# A nanobody against a bacterial DUF4326 domain-containing protein

We begin with a 119-residue nanobody, modelled against the loops of a bacterial DUF4326 domain-containing protein.

The starting design: EVQLVESGGGVVQPGGSLRLSCAASGFTNSPPVMYWYRQAAGIERELIASIDISGDTFYVDSVKGRFTISRDNSENTMYLQMNSLRAEDTGLYYCATPYSQEDEWEDVWGQGTLVTVSS

The target: MEPRRIQMRRSAGWRKPPEAIYVGRPTIWGNPWVVGGRAHGALGPQEAQAKYEQALTRGELRDRQGNALIDRIRELEGHDLACWCAPGQACHADVLLRYANTPR

Backbone model:
Amino acid sequence: MEPRRIQMRRSAGWRKPPEAIYVGRPTIWGNPWVVGGRAHGALGPQEAQAKYEQALTRGELRDRQGNALIDRIRELEGHDLACWCAPGQACHADVLLRYANTPR
Amino acid sequence: EVQLVESGGGVVQPGGSLRLSCAASGFTNSPPVMYWYRQAAGIERELIASIDISGDTFYVDSVKGRFTISRDNSENTMYLQMNSLRAEDTGLYYCATPYSQEDEWEDVWGQGTLVTVSS
């Protein structure tokens, strides 16, 4: 089964599947161009996604040790990725899915 | 300890100019993006400009053509040149950046620098 994006929910009784990885802020996989979880009129979802992809592929997103996240991307391979974005909304999780699961 | 410190605020007349600085210290990686926000009395903080590590900029419509953001990655310093200032530009100006610490993105904020535009 292909890994997919799933939406985090606040509904009573809902739990993130244990195998899915949450990729929203504040995790290192979160999108630095998304502030407060809502657009403040500065960037739309498509623009924030595009900036995330550019920074990821250029090695500009780094962990505390200085390792580029693109070099760690295979940690996400095969996992569903959870974020708060609504279905159909442009999201950095789609970027992560694509790069984590690209065939060698 | 990571810190952001704004400076350059002050009192100016309408039509005047100010240059704000945001000095970053304690950062081990260059932040991927740095922001200027402003907060007028009684309203929420609003994003007004951003600059990426690559130099790409964004401005909200209310400041386009009047404000210029710039960044010196070697000094981890960001600037905001504010020209043609108006009364509605009055407010507390903050710099902010997401920074990866402890494998988590945290928003780091400065203390703010006050800009007053009065006739």

All structures and binding effects here are computed, and none has been tested experimentally. Numbering runs sequentially along each chain, without an antibody scheme.

All three binding loops, the CDRs, take part. In CDR1, binder Val33 rests on target Trp33. In CDR2, binder Asp52 pairs with target Lys51. In CDR3, binder Trp105 lies against target Ile28, Gly30, Pro32 and Leu61, while binder Asp107 pairs with target Arg25. Each step makes swaps in the best design so far, the parent sequence, and is compared with it.

## Step 1: p.Ser54Asn/p.Phe58Thr/p.Ser100Asp

When p.Ser54Asn/p.Phe58Thr/p.Ser100Asp enters the parent sequence, predicted binding declines sharply. Beforehand, binder Ser54 grazes target Arg58 and Glu60, binder Phe58 meets target Ala42, and binder Ser100 hydrogen-bonds to the backbone of target Arg62. The variant cannot be placed reliably, so contacts cannot explain the loss. We keep the start.

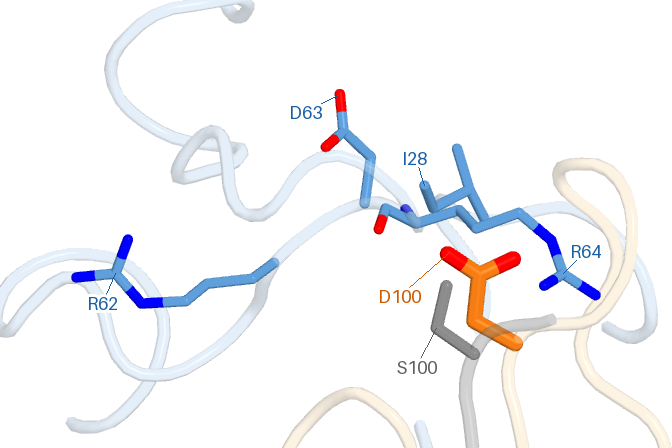
Here is p.Ser100Asp, with the old side chain gray, the new one orange, and target Ile28, Arg62, Asp63 and Arg64 blue. Throughout, dashed lines are the polar contacts of just the one model drawn; the discussion ignores those that don't recur across predictions.

## Step 2: p.Ser100Val

Introduced alone, p.Ser100Val produces a predicted gain in binding. Serine's hydrogen bond to target Arg62 gives way to valine packing against target Asp63. A small, branched, nonpolar group may suit this spot better than a hydroxyl, which water can satisfy anyway. We carry Val100 forward.

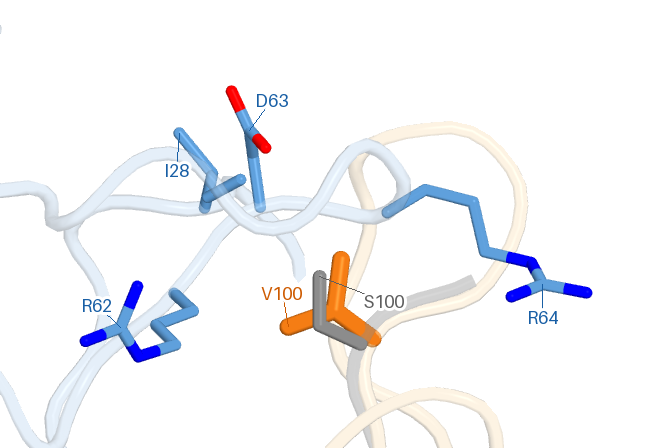
We see p.Ser100Val beside target Ile28, Arg62, Asp63 and Arg64.

## Step 3: p.Asp52Trp

In the model, p.Asp52Trp seems to help binding. Aspartate touches target Trp33 and forms a salt bridge with target Lys51. Tryptophan gives up the charge pair, but touches both residues and reaches target Leu43 too. Its broad ring probably more than repays the lost bridge, and we keep it.

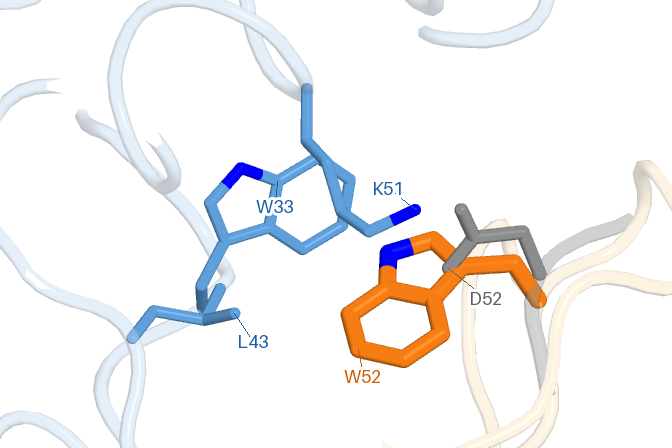
This is p.Asp52Trp among target Trp33, Leu43 and Lys51.

## Step 4: p.Trp52Tyr/p.Ile53Lys/p.Val100Asn

Together, p.Trp52Tyr/p.Ile53Lys/p.Val100Asn leave a much weaker predicted binder. Binder Tyr52 keeps tryptophan's partners, and binder Lys53, like isoleucine, lies against target Glu60. Binder Asn100 retains target Asp63, adding contact with target Ile28 and a hydrogen bond to the target's Arg62 backbone. These contacts neither explain the drop nor single out a swap. We discard all three.

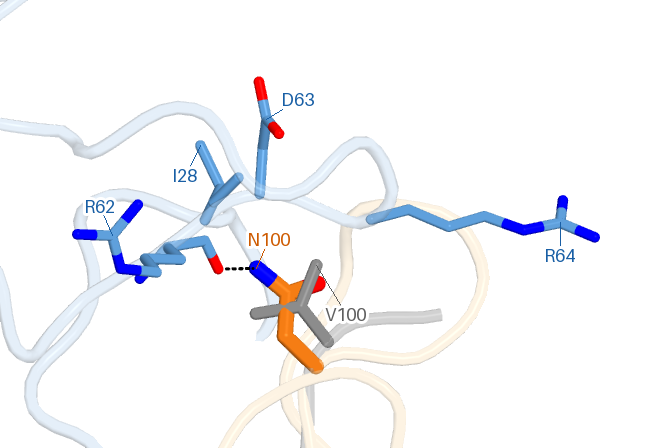
Here p.Val100Asn appears with target Ile28, Arg62, Asp63 and Arg64.

## Step 5: p.Tyr35Met

With p.Tyr35Met, the binder is expected to hold the target far less firmly. In this comparison both side chains touch target Val35, so the contacts leave the loss unexplained. Perhaps a flexible chain cannot supply the shape of a rigid ring. Tyrosine stays.

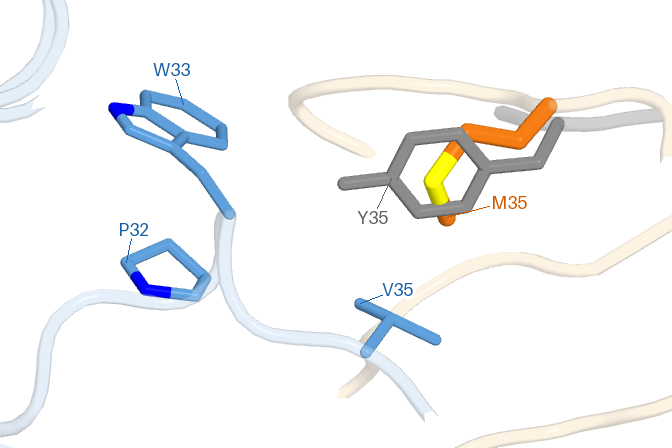
We see p.Tyr35Met near target Pro32, Trp33 and Val35.

## Step 6: p.Val33Trp

Computed affinity following p.Val33Trp turns out much lower. The binder's valine sits against target Trp33, and the variant has no dependable bound arrangement. The bulky ring may simply not fit, so we retain valine.

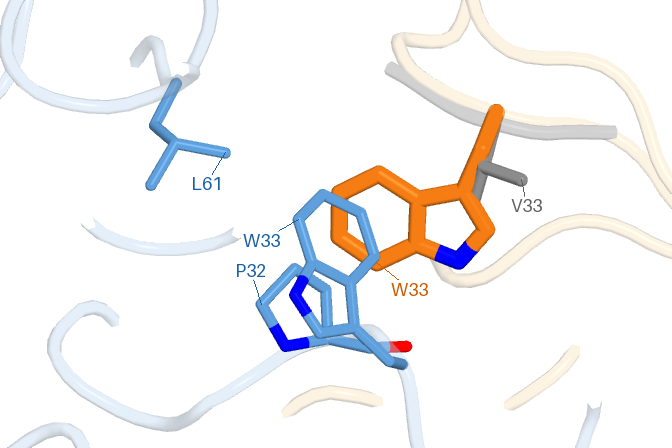
The p.Val33Trp variant is laid onto the earlier design's pose, beside target Pro32, Trp33 and Leu61.

## Step 7: p.Ser54Pro/p.Glu104Met/p.Asp107Glu

When we introduce p.Ser54Pro/p.Glu104Met/p.Asp107Glu, modelled binding falls steeply. In the parent sequence, Ser54 brushes target Arg58, Glu104 rests on target Pro26, and Asp107 bridges to target Arg25 while touching target Val35. No trustworthy complex emerges afterward. Proline could strain its loop, or the longer acid could misplace its charge, but we cannot separate the swaps and keep none.

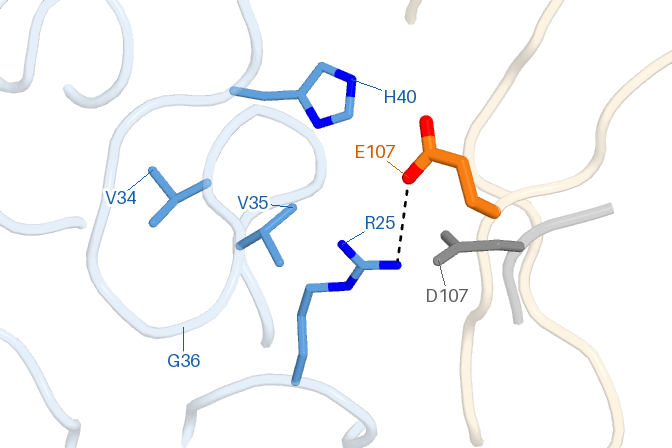
This is p.Asp107Glu with target Arg25, Val35 and neighbouring residues.

## Step 8: p.Trp52Asp/p.Phe58Tyr/p.Asp107Thr

Placed in the parent sequence, p.Trp52Asp/p.Phe58Tyr/p.Asp107Thr produces a large predicted loss. Binder Asp52 regains the bridge to target Lys51 but loses tryptophan's packing. The binder's ring at 58 keeps target Ala42 and loses Gly41, while binder Thr107 only skims target Arg25, without the salt bridge. Several of these changes could contribute, and the set is dropped.

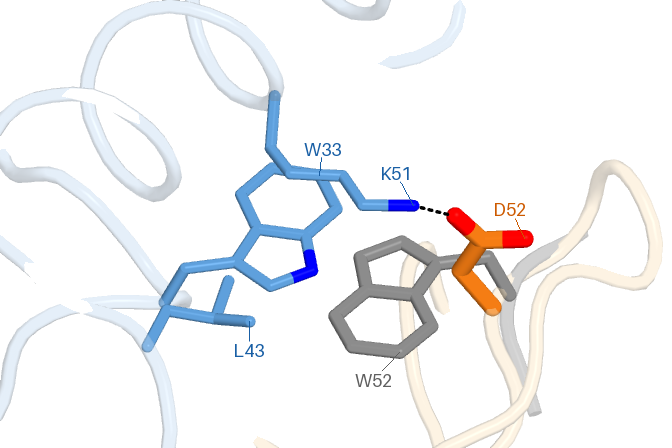
Here is p.Trp52Asp among target Trp33, Leu43 and Lys51.

## Step 9: p.Glu104Asp/p.Trp105Tyr/p.Asp107Tyr

The combination p.Glu104Asp/p.Trp105Tyr/p.Asp107Tyr seems to hurt predicted binding badly. It alters the binder's partners for target Pro26 and Arg25, and replaces binder Trp105, which both packs and hydrogen-bonds to the target backbone at Pro26, Ile28 and Gly30. The variant's placement is uncertain, so disruption of that anchor is only a plausible reading. The parent sequence stands.

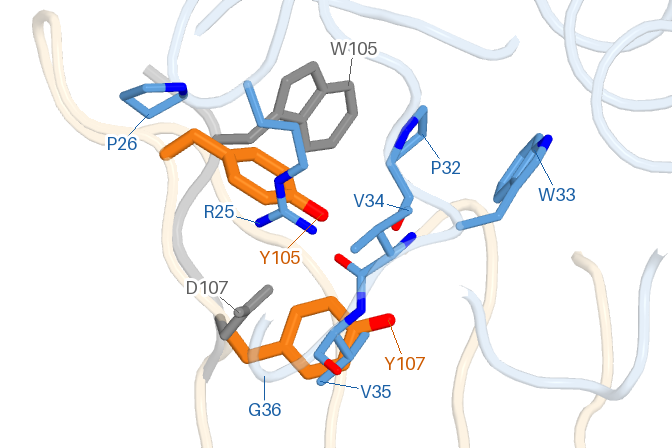
We see p.Trp105Tyr/p.Asp107Tyr laid onto the earlier design's pose, near target Arg25, Pro26, Pro32 and Val35.

## Step 10: p.Phe58Tyr

On its own, p.Phe58Tyr leaves a stronger predicted binder. The ring still lies on target Gly41 and Ala42, and now also reaches target Leu43 and hydrogen-bonds to the Ala42 backbone. These additions may help in this particular setting, though one comparison cannot show that either is required. Tyr58 joins the parent sequence.

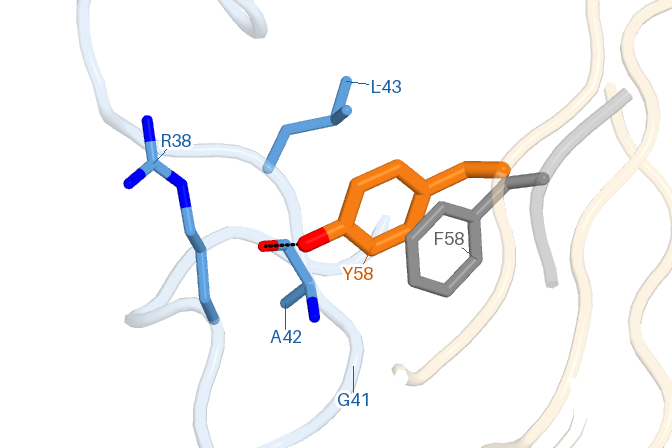
This is p.Phe58Tyr beside target Arg38, Gly41, Ala42 and Leu43.

## Step 11: p.Tyr35Met

With p.Tyr35Met, the updated binder is predicted to grip less firmly. Its tyrosine now touches target Trp33 and Val34 and hydrogen-bonds to the Val34 backbone, whereas methionine meets target Val35 and His40. Binder Tyr58 also loses its added contacts, and binder Asp103 its backbone bond to target Ile28. The ring at 35 may help seat the wider interface, and it stays.

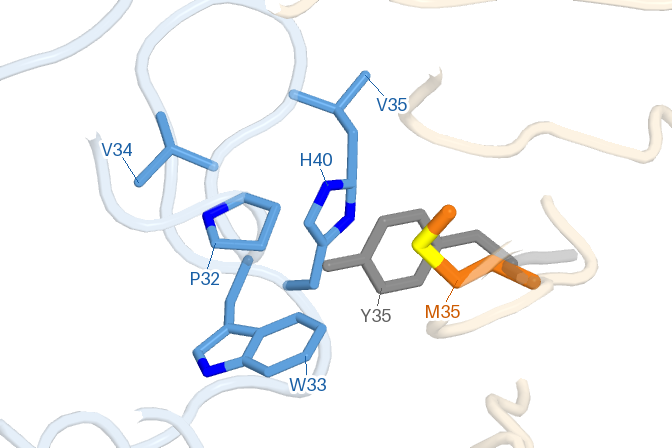
Here p.Tyr35Met appears with target Trp33, Val34, Val35 and His40.

## Step 12: p.Ile53Leu/p.Glu102Ser/p.Glu104Val

Predicted affinity after p.Ile53Leu/p.Glu102Ser/p.Glu104Val comes out higher. The three positions keep their respective target partners: Glu60, Arg64 (faintly) and Pro26. Elsewhere, binder Tyr35, Tyr37 and Leu47 gain contact with target His40, while binder Tyr58 loses target Leu43 and binder Asp103 loses its bond to target Ile28. The binder may be settling differently, but no single swap earns the credit. All three go forward.

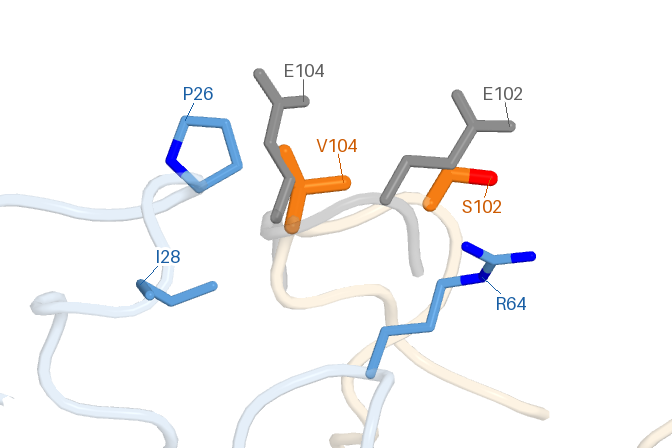
We see p.Glu102Ser/p.Glu104Val near target Pro26, Ile28 and Arg64.

## Step 13: p.Tyr58Phe

When p.Tyr58Phe enters the parent sequence, computed binding holds about steady. Packing on target Gly41 and Ala42 survives, while the hydrogen bond to Ala42 goes, as does the one from binder Tyr37 to target His40. The hydroxyl's earlier advantage apparently depends on the surrounding sequence. We stay with tyrosine.

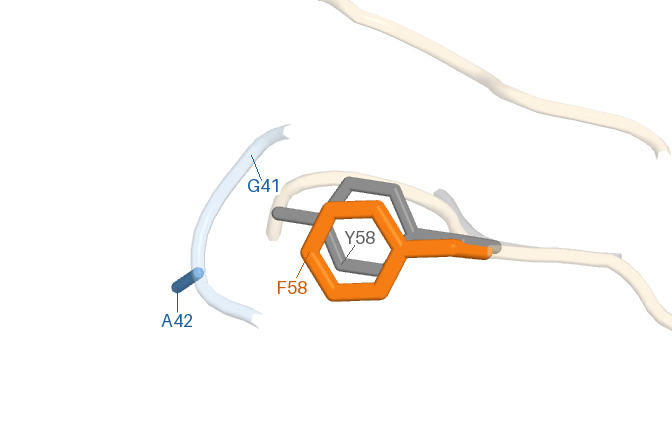
This is p.Tyr58Phe beside target Gly41 and Ala42.

## Step 14: p.Tyr58Val

Introduced next, p.Tyr58Val produces little net change in predicted binding. Valine gives up the ring's packing and hydrogen bond, merely brushing target Gly41, Leu43, Glu47 and Lys51. Even the ring seems dispensable here, though without a gain we keep Tyr58.

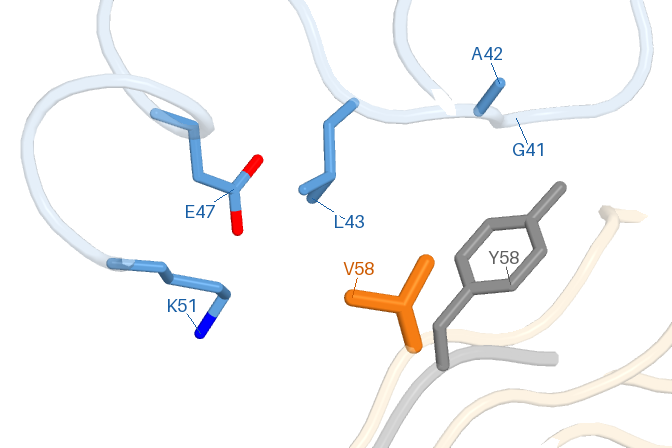
Here is p.Tyr58Val with target Gly41, Ala42, Leu43, Glu47 and Lys51.

## Step 15: p.Val104Ala

The swap p.Val104Ala seems hardly to matter for modelled binding. Alanine still touches target Pro26, suggesting that a methyl group suffices. Binder Tyr35 and Tyr37 lose target His40, and binder Val100 loses target Arg64, at no evident cost. Val104 remains.

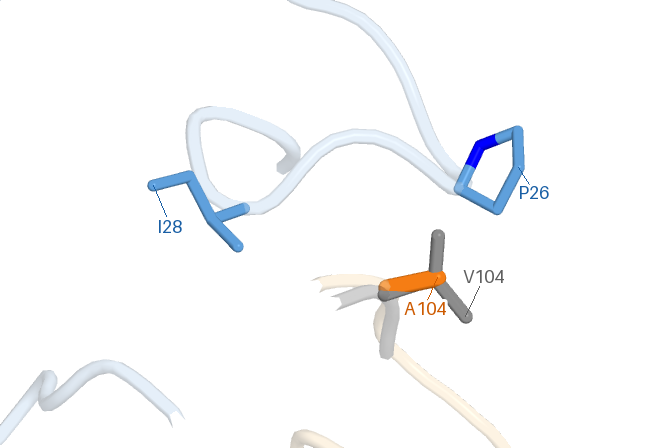
We see p.Val104Ala beside target Pro26 and Ile28.

## Step 16: p.Val33Gln

The p.Val33Gln swap leaves a far weaker binder in the prediction. Valine rests on target Trp33, but with glutamine no convincing complex forms. Since tryptophan also fares poorly, this binder position probably needs something compact and nonpolar. We keep valine.

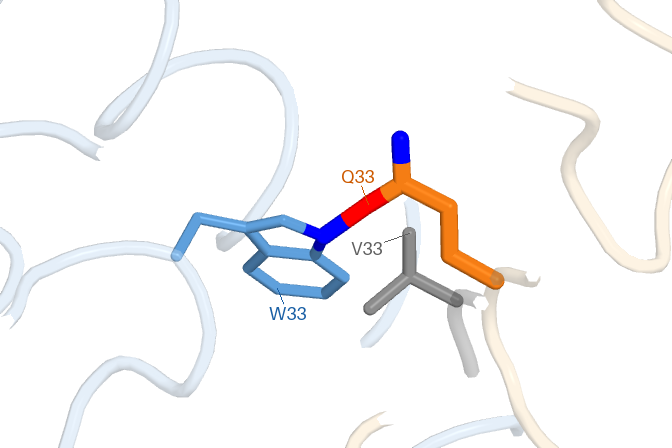
This is p.Val33Gln next to target Trp33.

## Step 17: p.Asp103Gln

With p.Asp103Gln, the expected hold on the target is much looser. The aspartate only grazes target Ile28, Arg64 and Gln65, yet the variant cannot be positioned with confidence. Such light contacts do not explain the result, though aspartate might support the shape of CDR3. It stays.

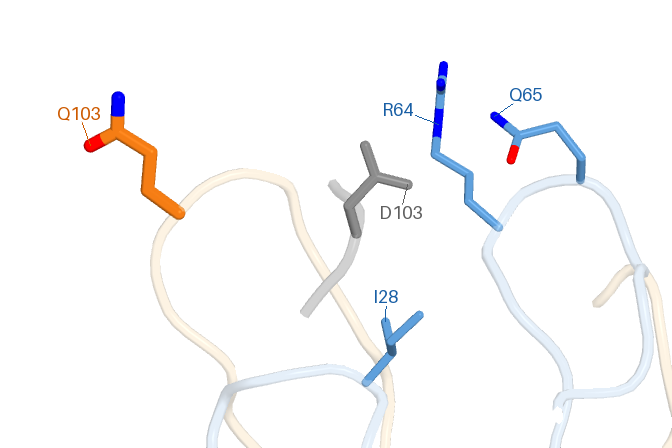
The p.Asp103Gln variant is laid onto the earlier design's pose, near target Ile28, Arg64 and Gln65.

## Step 18: p.Trp52Met

Modelled affinity following p.Trp52Met turns out far lower. Methionine keeps target Trp33 and Lys51 but misses Leu43. Binder Pro32 also loses target Trp33, and binder Asp56 loses its bridge to target Lys51. New contacts, including a hydrogen bond from binder Ser54 to target Arg58, do not compensate. Greasiness alone seems insufficient without a broad ring, so Trp52 stays.

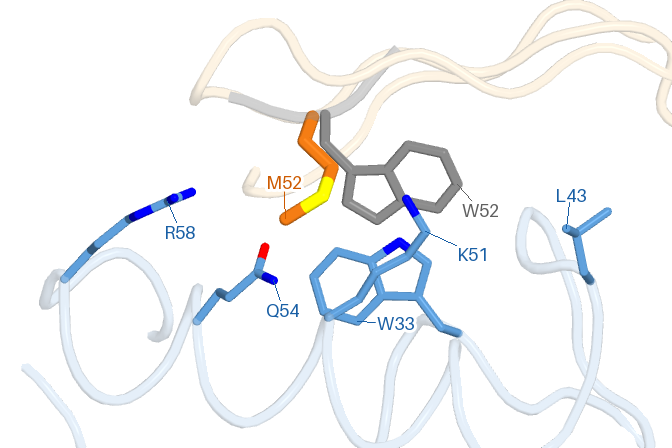
Here is p.Trp52Met among target Trp33, Leu43, Lys51, Gln54 and Arg58.

## The resulting design

Our best design is that of step 12, carrying p.Asp52Trp/p.Ile53Leu/p.Phe58Tyr/p.Ser100Val/p.Glu102Ser/p.Glu104Val. Its predicted binding is far better than the start's, and its interface is modelled with confidence.

Its sequence: EVQLVESGGGVVQPGGSLRLSCAASGFTNSPPVMYWYRQAAGIERELIASIWLSGDTYYVDSVKGRFTISRDNSENTMYLQMNSLRAEDTGLYYCATPYVQSDVWEDVWGQGTLVTVSS

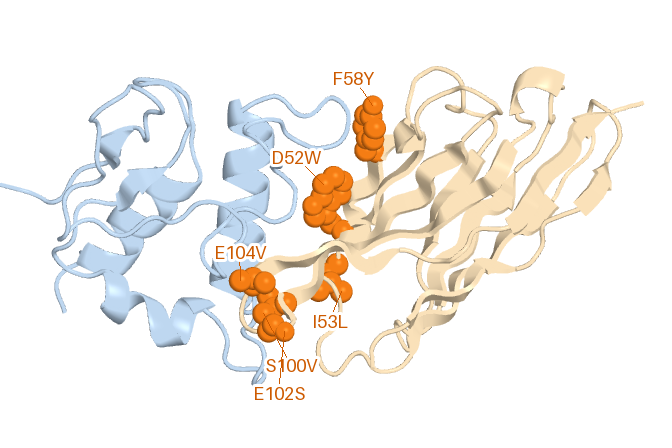
The whole complex shows the target in pale blue, the binder in pale orange, and side chains that differ from the start as orange spheres.

## What this target wants

The predictions favor tryptophan at binder position 52, spanning target Trp33, Leu43 and Lys51. They also favor compact valines at binder positions 33 and 100, and tyrosine over methionine at 35. In CDR3, the best model retains Trp105 along the target's loop backbone and Asp107 opposite target Arg25, although neither is ever swapped alone.

There is some freedom in the final binder: position 58 accepts tyrosine, phenylalanine or valine, and 104 accepts valine or alanine. The predictions argue against a bulky or longer polar side chain at binder position 33, aspartate or methionine at 52, and glutamine in place of Asp103, however lightly that residue touches the target.